# Reading mutations in a minibinder against cystatin

The target is cystatin from Cyprinoidei.

Target sequence: MNTEMLKCGEWTPEEPITPEEEDICLKMKSDIEKKAGVTFKAYIPLSFRTQLVSGTNHLVKVYVGVGVCVHAMIYEALPCSGRKMTVTGVQHPKIACEPLIPFGH

Starting binder sequence: NELEELKETAKTFAKIILMLLKMMKKRKMSKEEIREYIIIALDMAYLLKESLKQISEEQVKKLEKLIKAQEKFYEEGGNEEDLDEAIRLAKELV

Predicted starting complex, target first:
């Protein structure tokens, strides 16, 4: 992938979860459950996409059991703002094969 | 174009399947955790097969071999040789 496709404001391709993105998913589990209106018995991060804005949007795919995933949008503020993370949206249920498609306002 | 986007999606799913299989080999997991991961990997492989039917017969045949290896691993209780074979076959798809 050339660097022009990773410009600010563009979404990266969907890639398998990394340790860093897995940690974010695990830290935000309760906030994702709150927005989804359900507690998850299984919670296995699978993949992600990111977008540089004034901070970073993380779009994540997490397996939650029985062939179902949740897609969650997590905003990470800039370091100067303490890197506060907020779950800004969730899509649930999603079928595991559904690609990560950016959503929101 | 649409065909190239479908191929990229298929490649991404194959990479996720490979990641899950490698985690089962690398991480110490309980029997229940391994069962969850292999079910996810199988679900994704079945769905990828349906997508690949319109792209490449060669890739479908490779995926069928991968599915059989994953099924054997699942049905026979987690044999390391079956997991190694599934990993090898998944690498051929990416």
């Amino acid at each position: 992938m050339n660097t022009e496709m990773l410009k600010c404001g563009e979404w990266t391709p969907e890639e398998p979860i990394t340790p860093e993105e897995e940690d974010i998913c695990l830290k935000m589990k309760s906030d994702i459950e709150k927005k989804a209106g359900v507690t998850f018995k299984a919670y296995i991060p699978l993949s992600f996409r990111t977008q540089l804005v004034s901070g970073t949007n993380h779009l994540v795919k997490v397996y939650v059991g029985v062939g179902v995933c949740v897609h969650a949008m997590i905003y990470e503020a800039l370091p100067c703002s303490g890197r506060k993370m907020t779950v800004t949206g969730v899509q649930h249920p999603k079928i595991a094969c559904e690609p990560l498609i950016p959503f929101g306002h | 174009n649409e065909l190239e986007e479908l191929k990229e999606t298929a490649k991404t799913f194959a990479k996720i399947i490979l990641m899950l299989l490698k985690m089962m080999k690398k991480r110490k997991m309980s029997k229940e955790e391994i069962r969850e991961y292999i079910i996810i990997a199988l679900d994704m492989a079945y769905l990828l097969k349906e997508s690949l039917k319109q792209i490449s017969e060669e890739q479908v045949k490779k995926l069928e071999k991968l599915i059989k290896a994953q099924e054997k691993f699942y049905e026979e209780g987690g044999n390391e040789e079956d997991l190694d074979e599934a990993i090898r076959l998944a690498k051929e798809l990416v």

Every structure here, and every gain, loss or tie, is a computational estimate rather than a measurement.

## 1. E36K

Glu36, on the binder's second helix, only grazes target Ala42 and Ile44. With E36K, the binder is predicted to fall far behind its parent, the best design so far. No reliable bound arrangement emerges. Such light contacts do not explain the loss, though the charge reversal may matter.

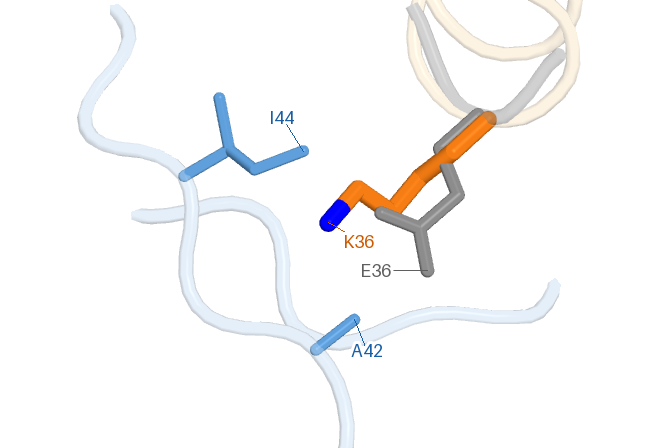
E36K laid onto the parent's pose near target Ala42 and Ile44, with the old side chain gray, the new one orange and target residues blue. In every panel, a dashed line is a polar contact in that particular model; a bond that most other predictions lack is treated as absent in the text.

## 2. M19L

Binder Met19, on the first helix, rests against target Pro16, Ile17 and Leu46. The M19L mutant is predicted to perform like the parent, which is retained. Leucine keeps the Pro16 and Ile17 contacts, so reaching Leu46 from here appears dispensable.

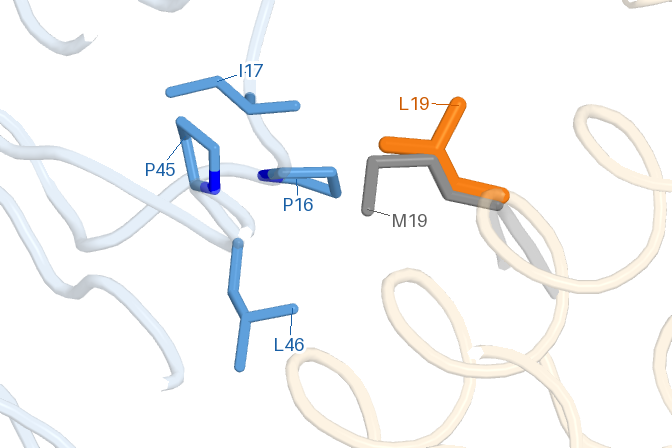
M19L beside target Pro16, Ile17 and Leu46.

## 3. I16L

Ile16, on the binder's first helix, lies against target Pro16 and Ser47. For I16L, modelled association is strongly disfavored relative to the parent. The mutant cannot be placed with confidence. Since leucine matches isoleucine in size, the position of the branch probably matters.

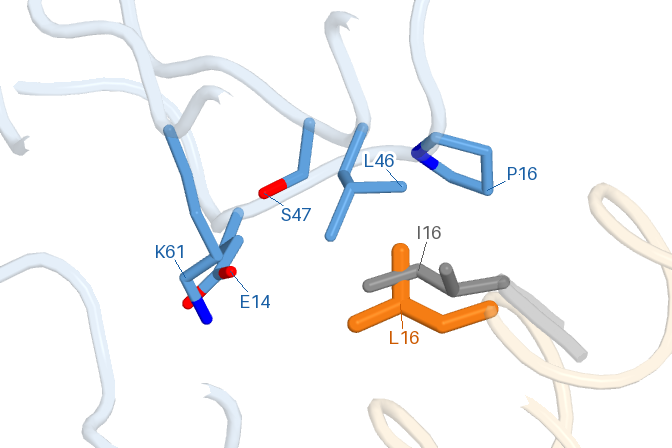
I16L among target Pro16, Leu46 and Ser47.

## 4. L47F

Binder Leu47, on the second helix, touches target Cys97. The predicted verdict on L47F is much weaker binding. No dependable complex results, perhaps because a rigid aromatic ring is too bulky beside this target loop.

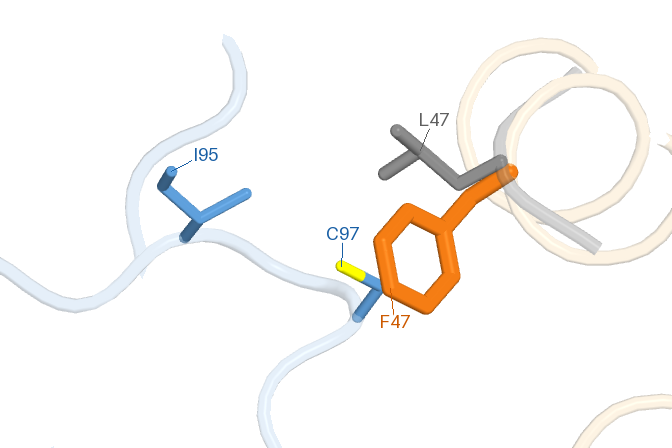
L47F superimposed on the parent's pose, with target Ile95 and Cys97.

## 5. T12E

Thr12, on the binder's first helix, sits against target Glu14. As long as it carries T12E, the binder is expected to trail the parent badly. Its placement becomes uncertain, and repulsion between neighboring carboxylates is a plausible cause.

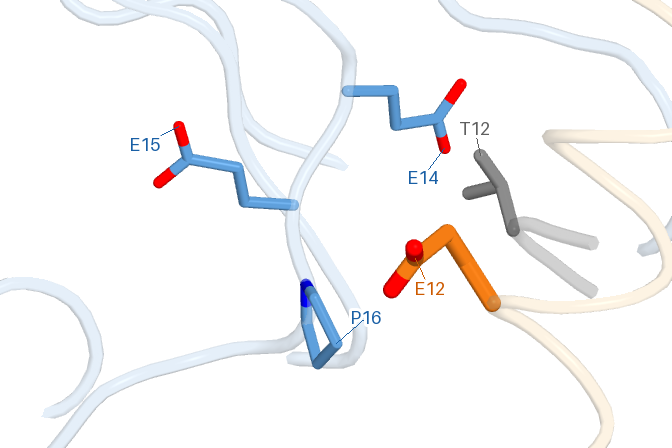
T12E near target Glu14, Glu15 and Pro16.

## 6. I16W

I16W puts tryptophan where binder Ile16 meets target Pro16 and Ser47. This mutant greatly underperforms the parent in the prediction. It has no convincing docked position, which suggests that the large indole does not fit a site suited to isoleucine.

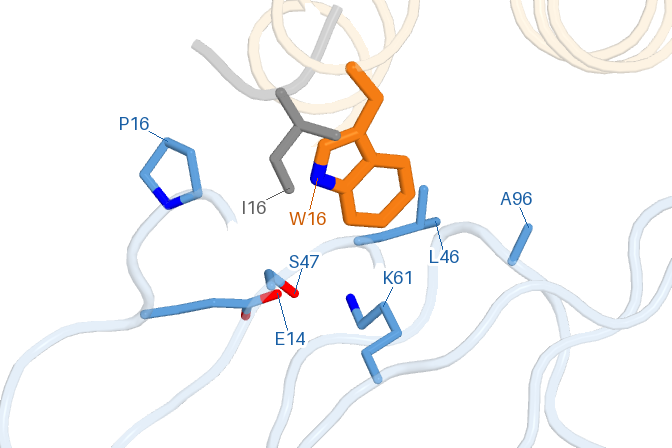
I16W with target Pro16, Leu46, Ser47 and their neighbors.

## 7. T12H

T12H replaces the binder threonine that touches target Glu14 with histidine. Computed association is far less favorable than the parent's, and the binding geometry is unresolved. Charge repulsion cannot readily explain this second loss at position 12, so threonine's compact shape may be what both replacements lack.

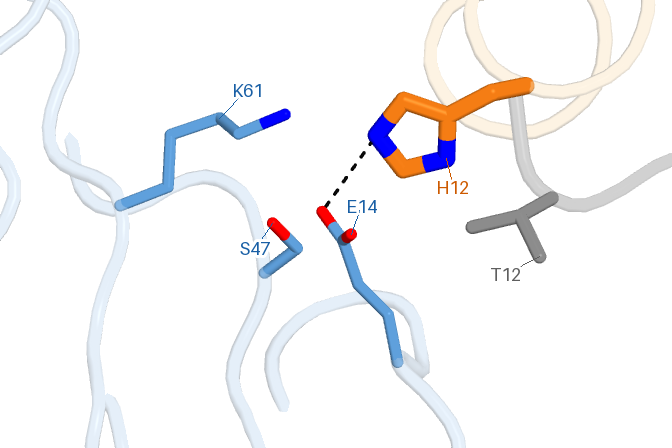
T12H beside target Glu14, Ser47 and Lys61.

## 8. I16R

I16R brings arginine to the binder position that contacts target Pro16 and Ser47. Binding is predicted to worsen sharply, with no trustworthy pose. Burying a charge could be costly, but the leucine and tryptophan results point to a broader need for isoleucine's shape.

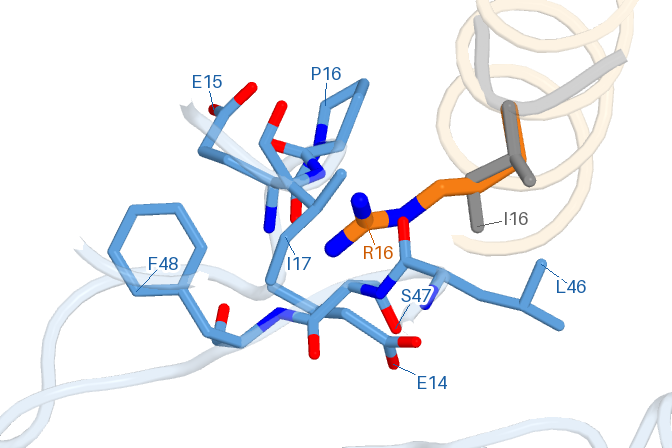
I16R overlaid on the parent's pose, near target Pro16, Leu46 and Ser47.

## 9. I40Y

Binder Ile40, on the second helix, nestles against target Ile44, Leu46 and Tyr63. With I40Y included, expected binding falls far below the parent's. The model settles on no clear complex, probably because tyrosine crowds these target strands.

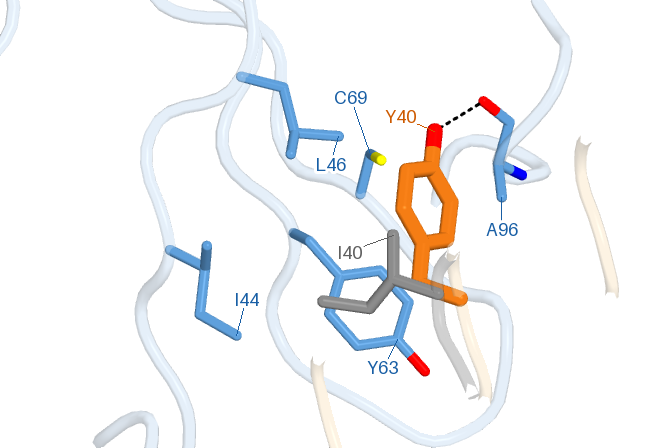
I40Y facing target Ile44, Leu46 and Tyr63.

## 10. R27K

Arg27, in a binder loop, forms a salt bridge with Glu22 on a target helix. The R27K mutant is predicted to match the parent and is not carried forward. Lysine makes no lasting target contact, so the bridge itself seems inessential, at least while the positive charge remains.

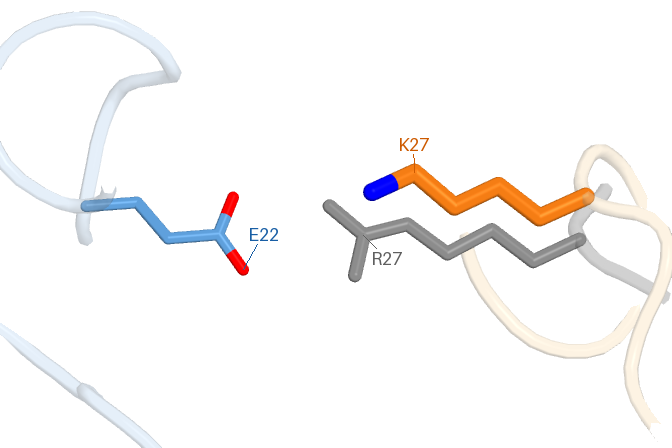
R27K and target Glu22.

## 11. R27N

R27N exchanges the same binder arginine, the partner of target Glu22, for a short, neutral amide. Predicted association is heavily disfavored against the parent. Like lysine, asparagine has no stable target contact, but now the binder shifts and its Ile40 loses target Leu46. A long, positive side chain may help orient the binder even without a fixed bridge.

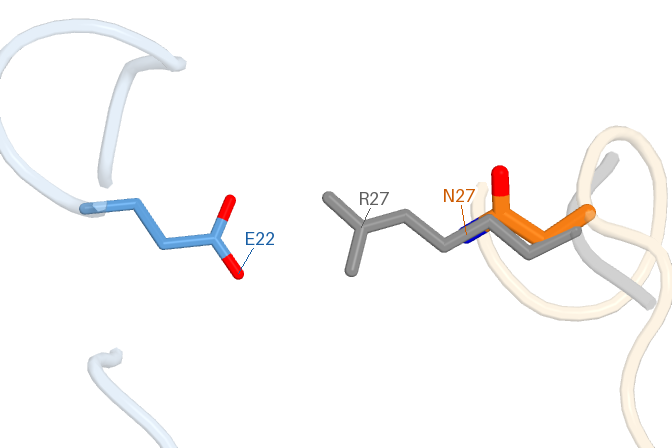
R27N and target Glu22.

## 12. Y37M

Binder Tyr37, on the second helix, leans on target Ile44. The computed verdict on Y37M is far poorer binding. Methionine only brushes Ile44, and binder Leu20 loses its contact with target Leu46. The broad ring seems to support packing beyond its own site.

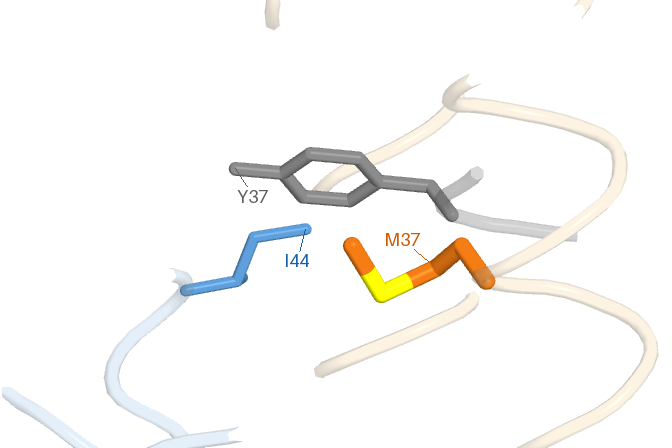
Y37M beside target Ile44.

## 13. I40E

I40E places glutamate where binder Ile40 meets target Ile44, Leu46 and Tyr63. With this mutation, the binder is expected to lag far behind the parent. No credible pose is found, and a carboxylate would likely pay heavily for shedding water against this largely nonpolar patch.

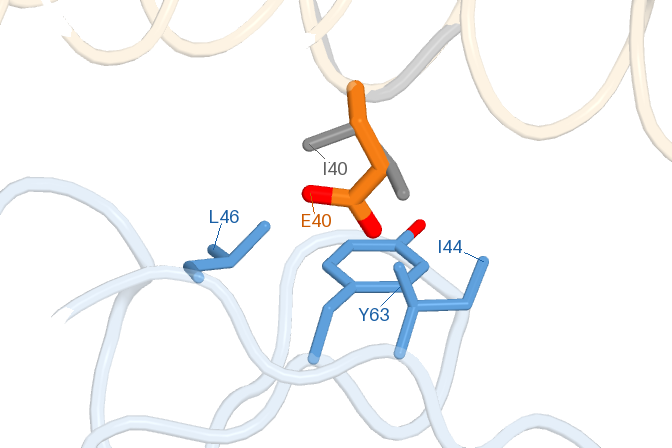
I40E set onto the parent's pose, with target Ile44, Leu46 and Tyr63.

## 14. I40A

I40A trims that same binder side chain, which touches target Ile44, Leu46 and Tyr63, to a methyl group. The mutant is predicted to outperform the parent and becomes the new parent.

Ala40 touches only target Tyr63. Elsewhere, binder Ile16 gains target Leu46, and binder Asp43 both packs against Tyr63 and hydrogen bonds to it. A small, nonpolar residue probably lets the helices seat better, as neither tyrosine nor glutamate would. One residue can thus lose contacts while the interface benefits.

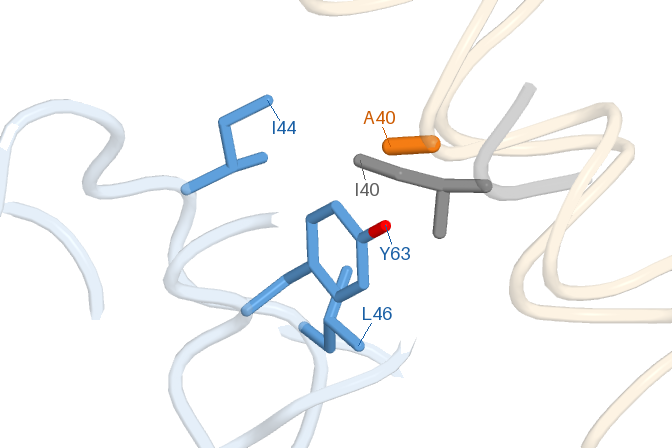
I40A opposite target Ile44, Leu46 and Tyr63.

## 15. M19N

In the I40A parent, binder Met19 still lies against target Pro16, Ile17 and Leu46. For M19N, modelled association is favored over the parent's, and the mutation is kept.

Asn19 stays on Pro16 and hydrogen bonds to the backbone of Ile17. On the second helix, binder Asp43 gains packing and a backbone hydrogen bond with target Gly67, while binder Leu47 reaches target Ile95. Leucine merely tied here, albeit in the earlier parent, so the benefit plausibly comes from giving the target backbone a polar partner.

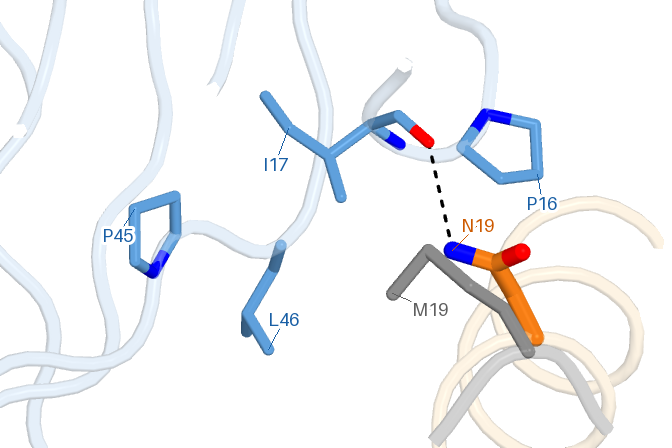
M19N alongside target Pro16, Ile17 and Leu46.

## 16. I39M

Binder Ile39, on the second helix, makes only glancing contact with target Tyr63. Predicted binding holds steady with I39M, and the parent stays. Methionine is just as marginal a contact, as might be expected at the edge of an interface.

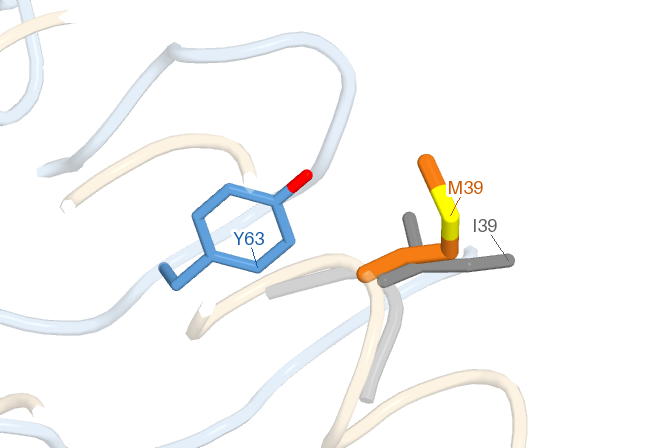
I39M near target Tyr63.

## 17. F13N

In the parent carrying I40A and M19N, Phe13 on the binder's first helix presses against target Ala96 and Cys97. With F13N included, the binder is expected to outbind the parent, and it takes the parent's place.

Asn13 still touches Cys97 and adds a hydrogen bond to its backbone. Binder Thr9 now meets target Pro99, and binder Met44 meets Cys97. The smaller amide probably lets this target loop approach while satisfying a backbone polar group.

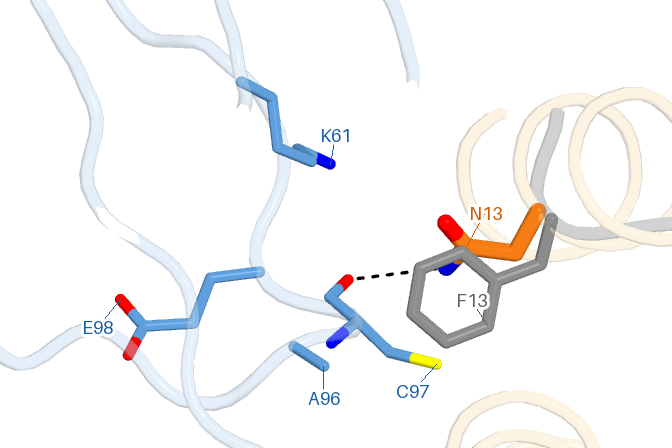
F13N with target Ala96, Cys97 and Glu98.

## The best design and what the target wants

The top-ranked variant combines F13N, M19N and I40A. It is predicted to bind far better than the start, with a confidently modelled interface.

Final binder sequence: NELEELKETAKTNAKIILNLLKMMKKRKMSKEEIREYIIAALDMAYLLKESLKQISEEQVKKLEKLIKAQEKFYEEGGNEEDLDEAIRLAKELV

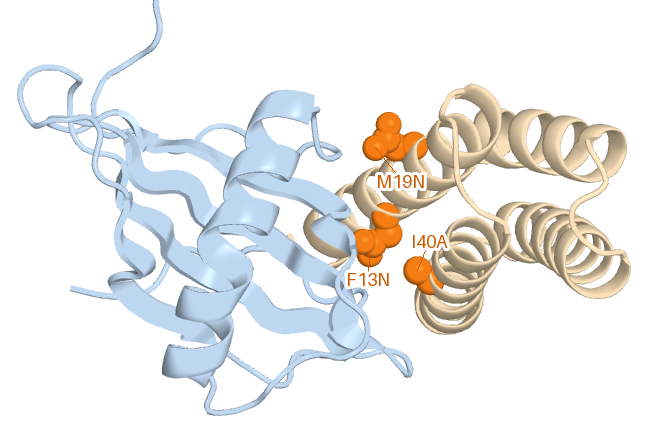
The final complex, with the target pale blue, the binder pale orange and the side chains of F13N, M19N and I40A as orange spheres.

The predictions favor closely fitted, mostly nonpolar packing on the target's strands: binder Ile16 on Leu46 and Ser47, Leu20 on Leu46, aromatic Tyr37 on Ile44, and a small Ala40 on Tyr63. Binder Met44 and Leu47 extend this packing to the target loop around Ala96 and Cys97.

Along the target's loops, they favor short polar side chains that bond to backbone: binder Asn13 to Cys97, Asn19 to Ile17, and Asp43 to Gly67, with a further bond from Asp43 to Tyr63. They also favor keeping compact binder Thr12 beside target Glu14, and a long, positive residue at binder position 27, where arginine pairs with target Glu22.

In the binder, they disfavor new rings at positions 12, 16, 40 and 47, charge at 12, 16 and 40, asparagine at 27, lysine at 36 and methionine at 37. At position 16, even leucine is predicted to be a poor substitute.